Student: How does a nanobody grip a patch of Eubacterium Gp10 protein where acidic side chains sit beside aromatic and aliphatic ones?

The target is: MFKLEDISEKVFDALVYLQHPDKQVVFESWYRQDIDLTHIVFQQIEETPKSFADDEIESVEHVVSVDVFGKDSREVHKMKVDAIKYMRNAGFVWTGTGYEYLREIDYYHQELKFYYLEEL

The starting binder is: QGQLVESGGGLVQPGGSLRLSCADAGSISNVVAQGWYRQAPGKERELVARINRYGSINYADFVKGRFTISRDNAKSTLYLQMNSLKPEDTAMYYCAKAVREGRLYARYYWGQGTRVTVSA

Co-folded model of the target and the binder:
């Protein structure tokens, strides 16, 4: 009876709007990037089962990072706003944002944190 | 797979209206998003409107409330209602769908296009 959603597929499906029709710009756990386009790397950070009353796992808490990278800060900001919209429409709760500029590669970076409660 | 057939284009005067239709004879089981794109002579293809399988909609900024995307799942048909048409809306309009073809991969499929001409 224990079932677990594929959270990576759920995130990807939520963010498919942001895919360029000719080029993939949404990736799970990207570590090789030579993309000049504004893009997303996402990953599952935590998966925490919860049991409240009777030894049964009743829910699973998921924490997901959705990171926007790009060389144009306006494009990064627009993609960030759109990503928050689409993730919220898919049932994720936006819980925080980190920001940095990566001097060595001349990239703007917005780290978006999301929470999702999977009820079993 | 999936053959998309657009119809409803034509010649209209500025301020006029057209309704584009897109019939999809292919499988719908893995379609994650559907949309309309346009390409004017000498320009790159650009998004007009997109709807995902959960009903969330994204419009290009130039639409400014003039166009409405909708979907009839029983007829496997996507629509674009275009009101208040301007000469700059003159373009070939394409229907597209994003189909999941891998765990975290979606590919776009395109129709042949229907021409819209807006001229005085």
């Amino acid at each position: 009876m224990f079932k677990l959603e594929d959270i990576s597929e759920k995130v990807f499906d939520a963010l498919v709007y942001l895919q360029h029709p000719d080029k993939q710009v949404v990736f799970e756990s990207w570590y090789r990037q030579d993309i000049d386009l504004t893009h997303i790397v996402f990953q599952q950070i935590e998966e925490t089962p919860k049991s409240f009353a009777d030894d049964e796992i009743e829910s699973v808490e998921h924490v997901v990072s959705v990171d926007v990278f790009g060389k144009d800060s306006r494009e990064v900001h627009k993609m960030k706003v759109d990503a928050i919209k689409y993730m919220r429409n898919a049932g994720f709760v936006w819980t925080g944002t980190g920001y940095e500029y990566l001097r060595e590669i001349d990239y703007y970076h917005q780290e978006l944190k999301f929470y999702y409660l999977e009820e079993l | 797979q999936g053959q998309l057939v657009e119809s409803g284009g034509g010649l209209v005067q500025p301020g006029g209206s057209l309704r584009l239709s897109c019939a999809d004879a292919g499988s719908i089981s893995n379609v994650v998003a559907q949309g309309w794109y346009r390409q004017a002579p000498g320009k790159e293809r650009e998004l007009v409107a997109r709807i995902n399988r959960y009903g969330s909609i994204n419009y290009a900024d130039f639409v400014k409330g003039r166009f409405t995307i909708s979907r009839d799942n029983a007829k496997s048909t996507l629509y674009l209602q275009m009101n208040s048409l301007k000469p700059e809306d003159t373009a070939m309009y394409y229907c597209a769908k994003a189909v999941r073809e891998g765990r975290l991969y979606a590919r776009y499929y395109w129709g042949q296009g229907t021409r819209v001409t807006v001229s005085a």

Tutor: It has to cover nonpolar surface without burying unpaired charges. Numbering each chain sequentially, the target's helical Glu9 and Asp13 lie beside Phe12, Val16 and Tyr17, followed by a loop containing Pro21. Every structure and outcome here is a computed view of the interface, not a laboratory measurement.

Student: Does Arg100→Lys in the binder's CDR3 favour or disfavour binding?

Tutor: It favours predicted binding and becomes the best design so far. Lysine keeps both salt bridges to target Glu9 and Asp13 and adds packing against Asp13. Its compact charged tip may fit better, although three polar contacts elsewhere disappear.

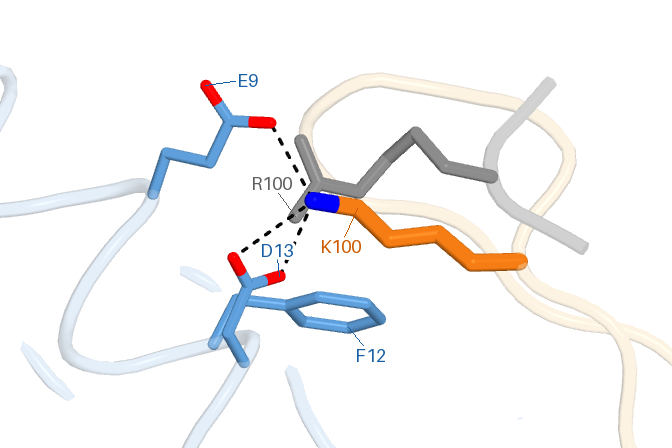
Arg100→Lys, with the old side chain gray, the new one orange, and target Glu9, Phe12 and Asp13 blue. The close-ups each come from a single predicted structure, whose polar contacts are dashed; the text counts only contacts that most of the models share.

Student: How would Val32→Leu + Ser56→Tyr change engagement with the target?

Tutor: It weakens modelled engagement. In CDR1, residue 32 still rests against target Val16. In CDR2, Ser56 only grazes target Lys85, whereas tyrosine packs against and hydrogen-bonds to Asn89. This pair alone cannot show which substitution costs more.

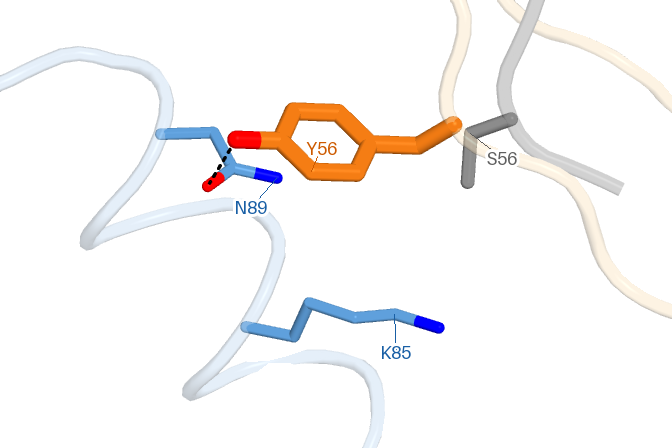
Ser56→Tyr beside target Lys85 and Asn89.

Student: Is Tyr105→Asp positive, negative or null for affinity?

Tutor: Negative, the prediction says. This CDR3 tyrosine lies against target Gln24, while aspartate merely brushes Gln24 and Phe12. Losing the ring, along with some packing elsewhere, seems to outweigh the polar contacts that other residues gain.

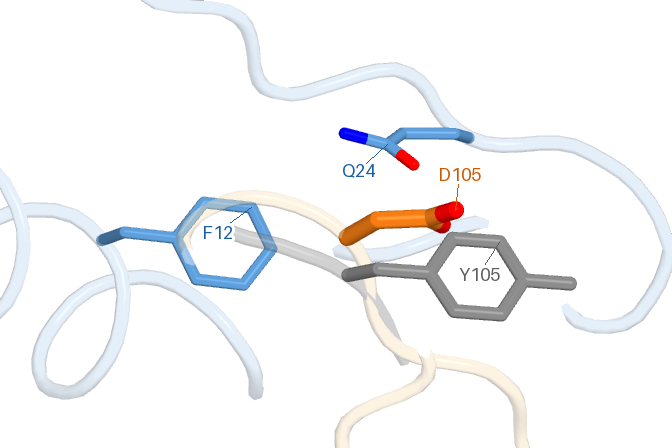
Tyr105→Asp beside target Phe12 and Gln24.

Student: What is your estimate for Val32→Leu alone?

Tutor: It weakens binding, by this estimate. Both side chains meet target Val16, and binder Leu104 even gains a backbone hydrogen bond, so the contacts do not explain the decline.

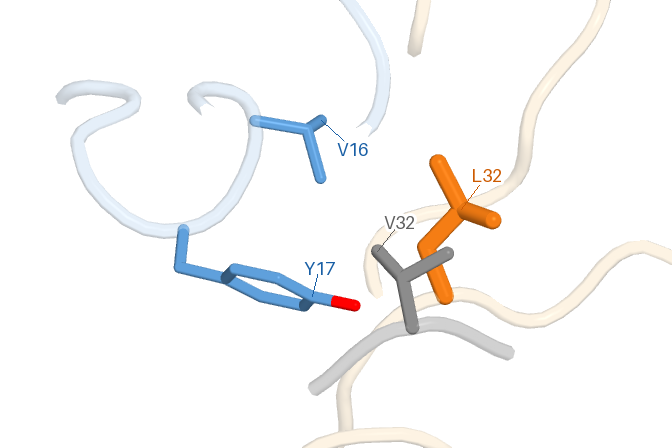
Val32→Leu beside target Val16 and Tyr17.

Student: Does the Arg103→His variant represent an improvement?

Tutor: No, a large predicted regression. This CDR3 arginine forms a salt bridge with target Asp6 and leans on Glu9. With histidine, the binder cannot be placed reliably. A shorter, mostly neutral side chain probably serves this acidic patch poorly.

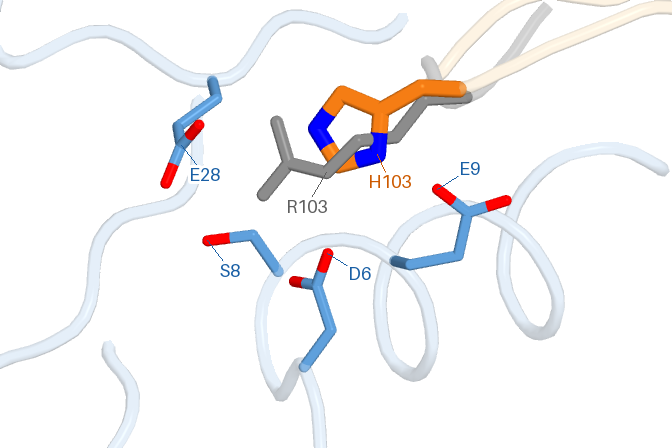
Arg103→His among target Asp6, Ser8, Glu9 and Glu28.

Student: Does Asn58→Ser favour or disfavour binding?

Tutor: It is predicted to do neither, so asparagine stays. This CDR2 residue only skims target Lys78 and Asp82, and serine makes no lasting contact, so there seems little to lose.

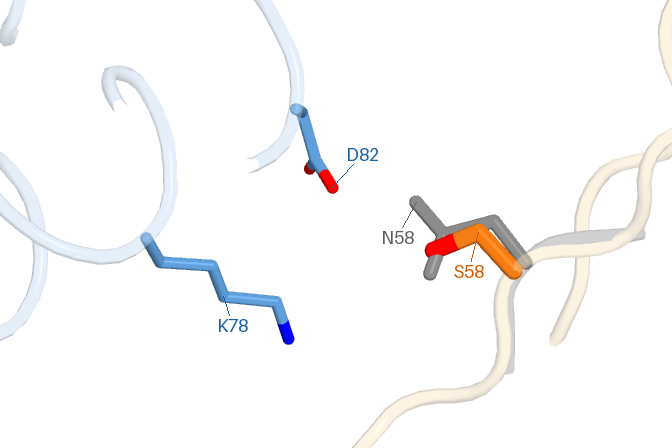
Asn58→Ser near target Lys78 and Asp82.

Student: How would Lys100→Asn + Leu104→Trp change engagement?

Tutor: It greatly weakens predicted engagement, leaving no dependable binding arrangement. Asparagine removes the charge that pairs with target Glu9 and Asp13, while tryptophan adds bulk where leucine nestles against Glu9, Phe12 and Glu28. Either CDR3 substitution could be responsible.

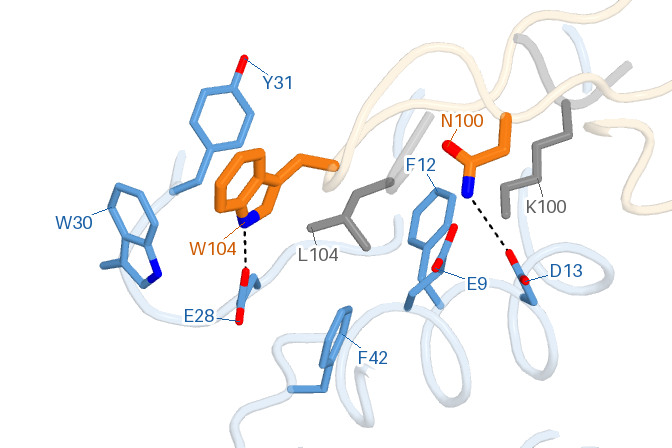
Lys100→Asn + Leu104→Trp among target residues including Glu9, Phe12, Asp13 and Glu28.

Student: How do you rate Tyr54→Ile for affinity?

Tutor: Positive, as modelled, making this the best design so far. In CDR2, tyrosine touches target Tyr17, while isoleucine reaches both Tyr17 and Asn89, perhaps fitting more snugly. Binder Lys100 also gains contact with target Phe12, though binder Arg50 loses its hydrogen bond to Tyr17's backbone.

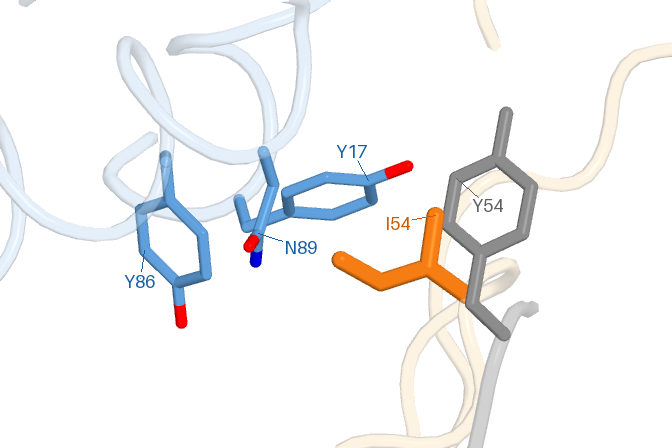
Tyr54→Ile beside target Tyr17, Tyr86 and Asn89.

Student: Would Val32→Leu + Asn58→Asp strengthen, weaken or preserve binding?

Tutor: Weaken it greatly, by this estimate. Residue 32 stays on target Val16. Residue 58 goes from grazing target Tyr86 to hydrogen-bonding with it and forming a salt bridge with Lys85. However, binder Ile54 loses both packing partners, so the polar gains may come at the expense of fit.

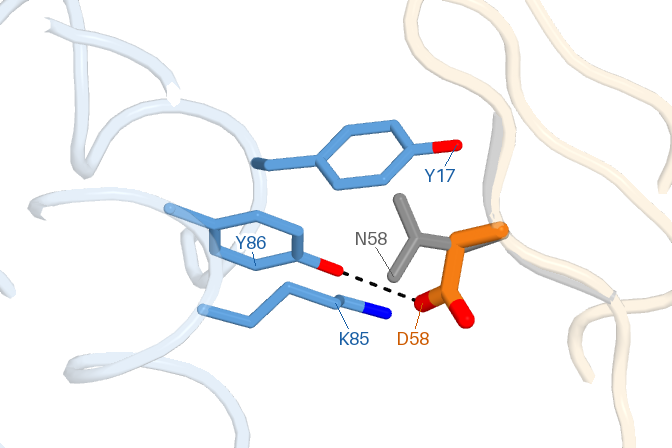
Asn58→Asp near target Tyr17, Lys85 and Tyr86, with the old binder superimposed on the new pose.

Student: Is the Ala106→Tyr variant an improvement?

Tutor: No, predicted binding falls sharply. This CDR3 alanine sits against target Phe12, and tyrosine extends to Val16, Gln19 and Gln24 as well. Yet binder Ile54, Tyr105 and Tyr108 each lose a contact, suggesting that the ring wedges other residues away.

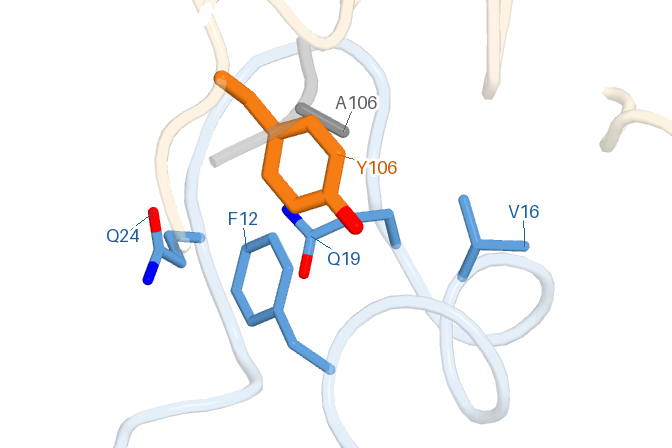
Ala106→Tyr among target Phe12, Val16, Gln19 and Gln24.

Student: Does Lys100→Leu favour or disfavour binding?

Tutor: It strongly disfavours modelled binding. Leucine lies against target Phe12 and Val16, but the salt bridges to Glu9 and Asp13 vanish and the binder shifts. Nonpolar contact apparently cannot replace the positive charge.

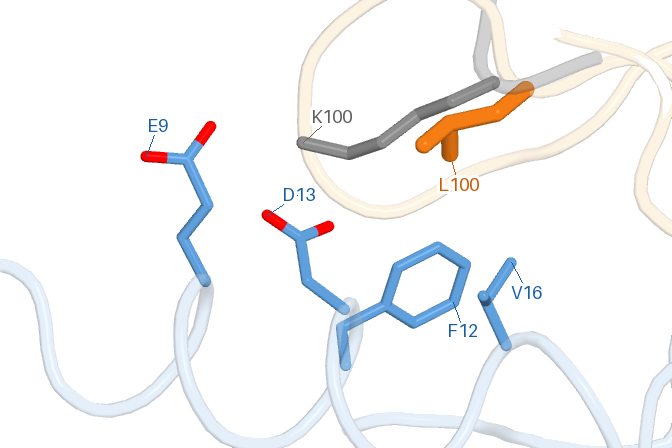
Lys100→Leu beside target Glu9, Phe12, Asp13 and Val16.

Student: What would Tyr105→Leu do to engagement?

Tutor: It weakens computed engagement. Like aspartate, leucine trades packing against target Gln24 for glancing contact with Gln24 and Phe12. Since both a charged and a nonpolar replacement fall short, tyrosine's broad ring probably matters.

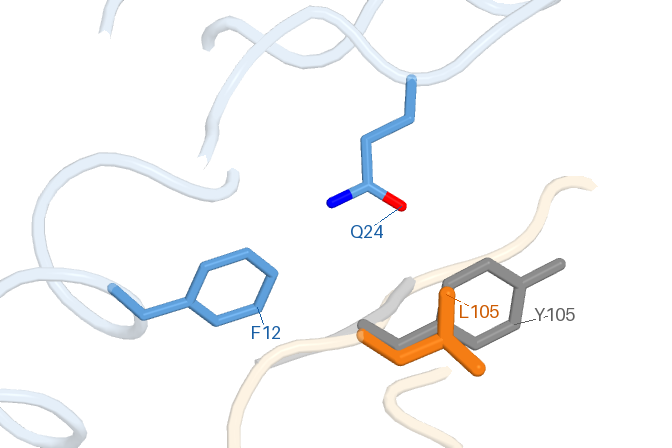
Tyr105→Leu beside target Phe12 and Gln24.

Student: Rate Leu104→Phe for affinity.

Tutor: Strongly negative, in the prediction. Phenylalanine keeps leucine's contacts with target Phe12, Gln24 and Glu28 and adds Ser8, Glu9 and Phe42. Meanwhile, binder Tyr37 and Ile54 lose their packing. Extra bulk here may unseat the rest of the interface.

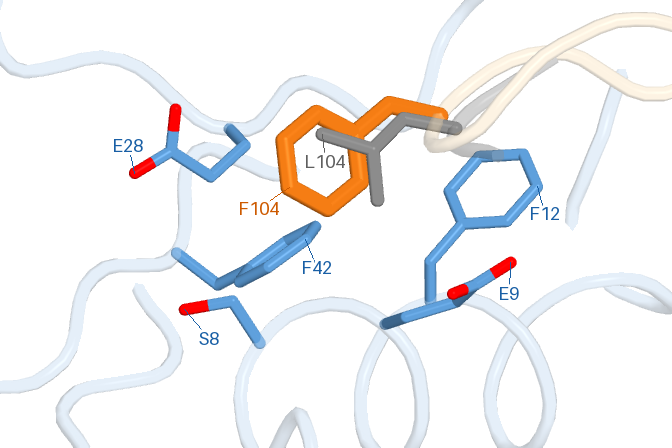
Leu104→Phe among target Ser8, Glu9, Phe12, Glu28 and Phe42.

Student: What is your estimate for Asn58→Asp + Ala98→Leu?

Tutor: It strengthens predicted binding, and both substitutions enter the best design so far. In CDR3, Leu98 reaches target Val16, where alanine has no stable contact. Asp58, like asparagine, stays peripheral, skimming target Lys85 and Tyr86, and binder Arg50 regains its hydrogen bond. Filling a gap with leucine is a plausible explanation, but neither substitution is tested alone.

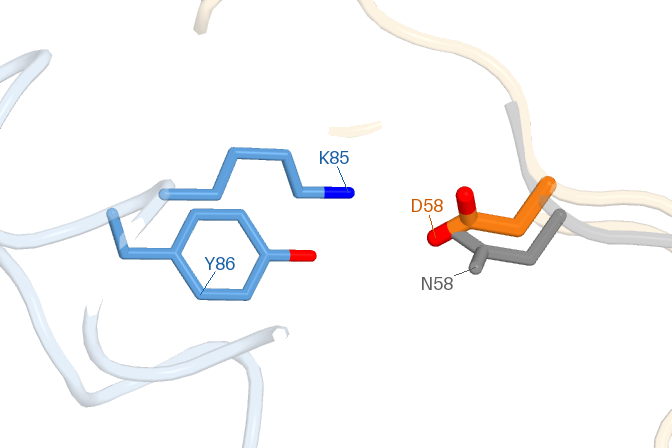
Asn58→Asp near target Lys85 and Tyr86.

Student: Does Tyr108→Trp improve binding?

Tutor: No, it is a predicted regression. This CDR3 tyrosine covers target His20 and Pro21. Tryptophan keeps Pro21 but exchanges His20 for Gln19, whose backbone it also hydrogen-bonds. The smaller ring may suit this loop better.

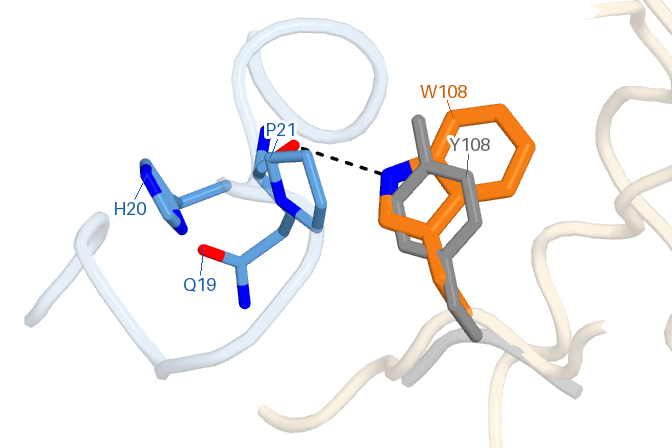
Tyr108→Trp beside target Gln19, His20 and Pro21.

Student: With Leu98 present, does Val32→Leu favour or disfavour binding?

Tutor: It disfavours predicted binding here too. Valine packs against target Val16 and Tyr17, while leucine keeps Val16 but meets Tyr17 through a backbone hydrogen bond instead. Valine's compact shape may sit better against this helix.

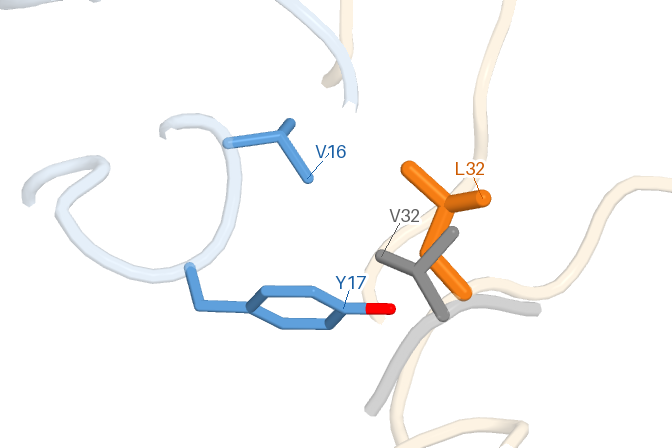
Val32→Leu next to target Val16 and Tyr17.

Student: How would Arg50→Trp change engagement?

Tutor: It leaves modelled engagement about the same, so arginine stays. Its hydrogen bond from CDR2 to the backbone of target Tyr17 disappears, and tryptophan finds no consistent partner. That bond appears dispensable.

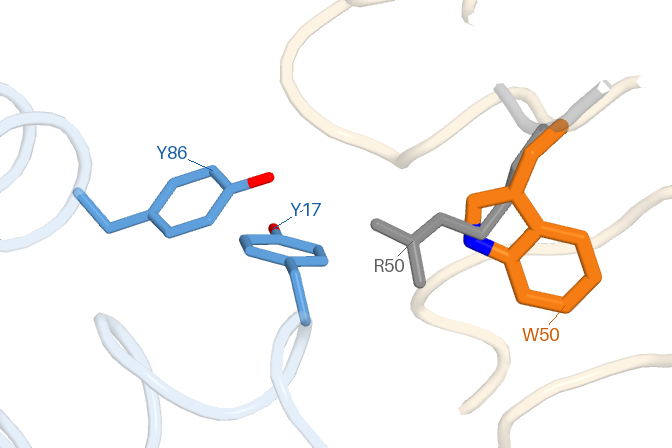
Arg50→Trp near target Tyr17 and Tyr86.

Student: Is Ala106→Leu positive, negative or null for affinity?

Tutor: Strongly negative, as computed. Leucine keeps target Phe12 and adds Val16 and Gln19, but loses alanine's backbone hydrogen bond to Gln24. Binder Tyr105 also leaves Gln24, as it does with tyrosine at 106, which suggests there is room only for a small residue.

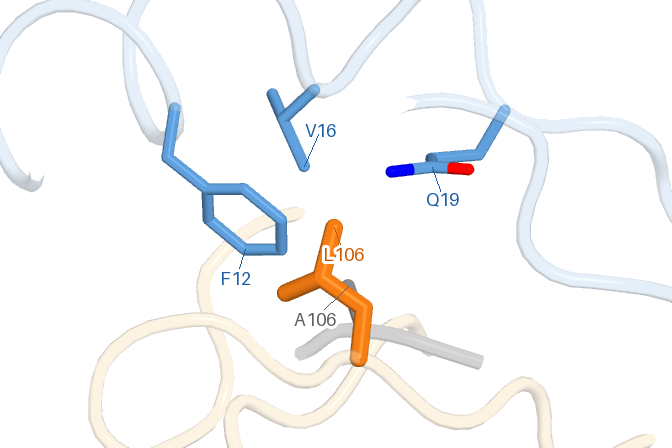
Ala106→Leu beside target Phe12, Val16 and Gln19.

Student: Would Ser29→Phe + Lys100→Arg strengthen, weaken or preserve binding?

Tutor: Weaken it, by this estimate. Residue 29 in CDR1 has no persistent contact either way. Arginine keeps both salt bridges but loses packing against target Glu9 and Asp13. That fits the earlier preference for lysine, though an effect of Phe29 cannot be excluded.

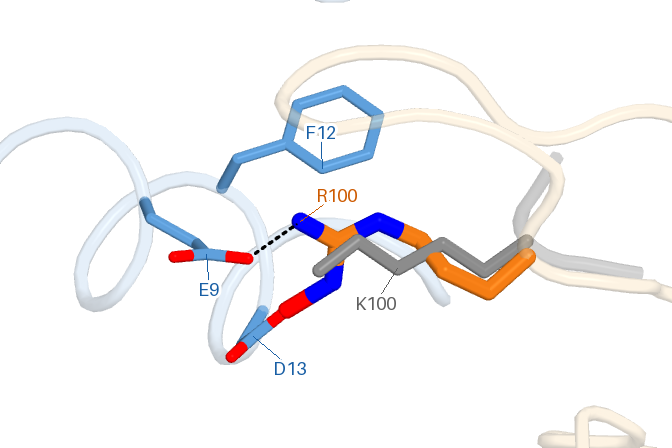
Lys100→Arg beside target Glu9, Phe12 and Asp13.

Student: Which design is best overall?

Tutor: The one carrying Tyr54→Ile + Asn58→Asp + Ala98→Leu + Arg100→Lys. It is predicted to bind far better than the start, with a confidently modelled interface.

Its sequence is: QGQLVESGGGLVQPGGSLRLSCADAGSISNVVAQGWYRQAPGKERELVARINRIGSIDYADFVKGRFTISRDNAKSTLYLQMNSLKPEDTAMYYCAKLVKEGRLYARYYWGQGTRVTVSA

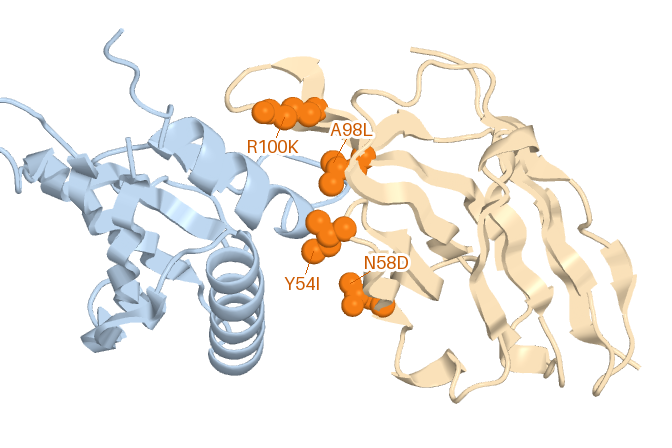
The whole final complex, with the target pale blue, the binder pale orange, and side chains that differ from the start as orange spheres.

Student: So what does this target want from a binder?

Tutor: The predictions favour a CDR3 that meets the target's acids with positive charge: Lys100 for Glu9 and Asp13, and Arg103 for Asp6. They favour moderately sized Leu104 and tiny Ala106 against target Phe12, and tyrosines at 105 and 108 along the target's loop, where framework Tyr37 and Trp110 also cover Pro21.

Around target Val16 and Tyr17, they prefer aliphatic binder residues: Val32, Ile54 and possibly Leu98. Positions 50 and 58 each tolerate a replacement. They argue against removing the charge at 100 or 103, replacing the ring at 105, or enlarging 32, 104, 106 or 108, since a bulkier residue can gain contacts of its own while others lose theirs.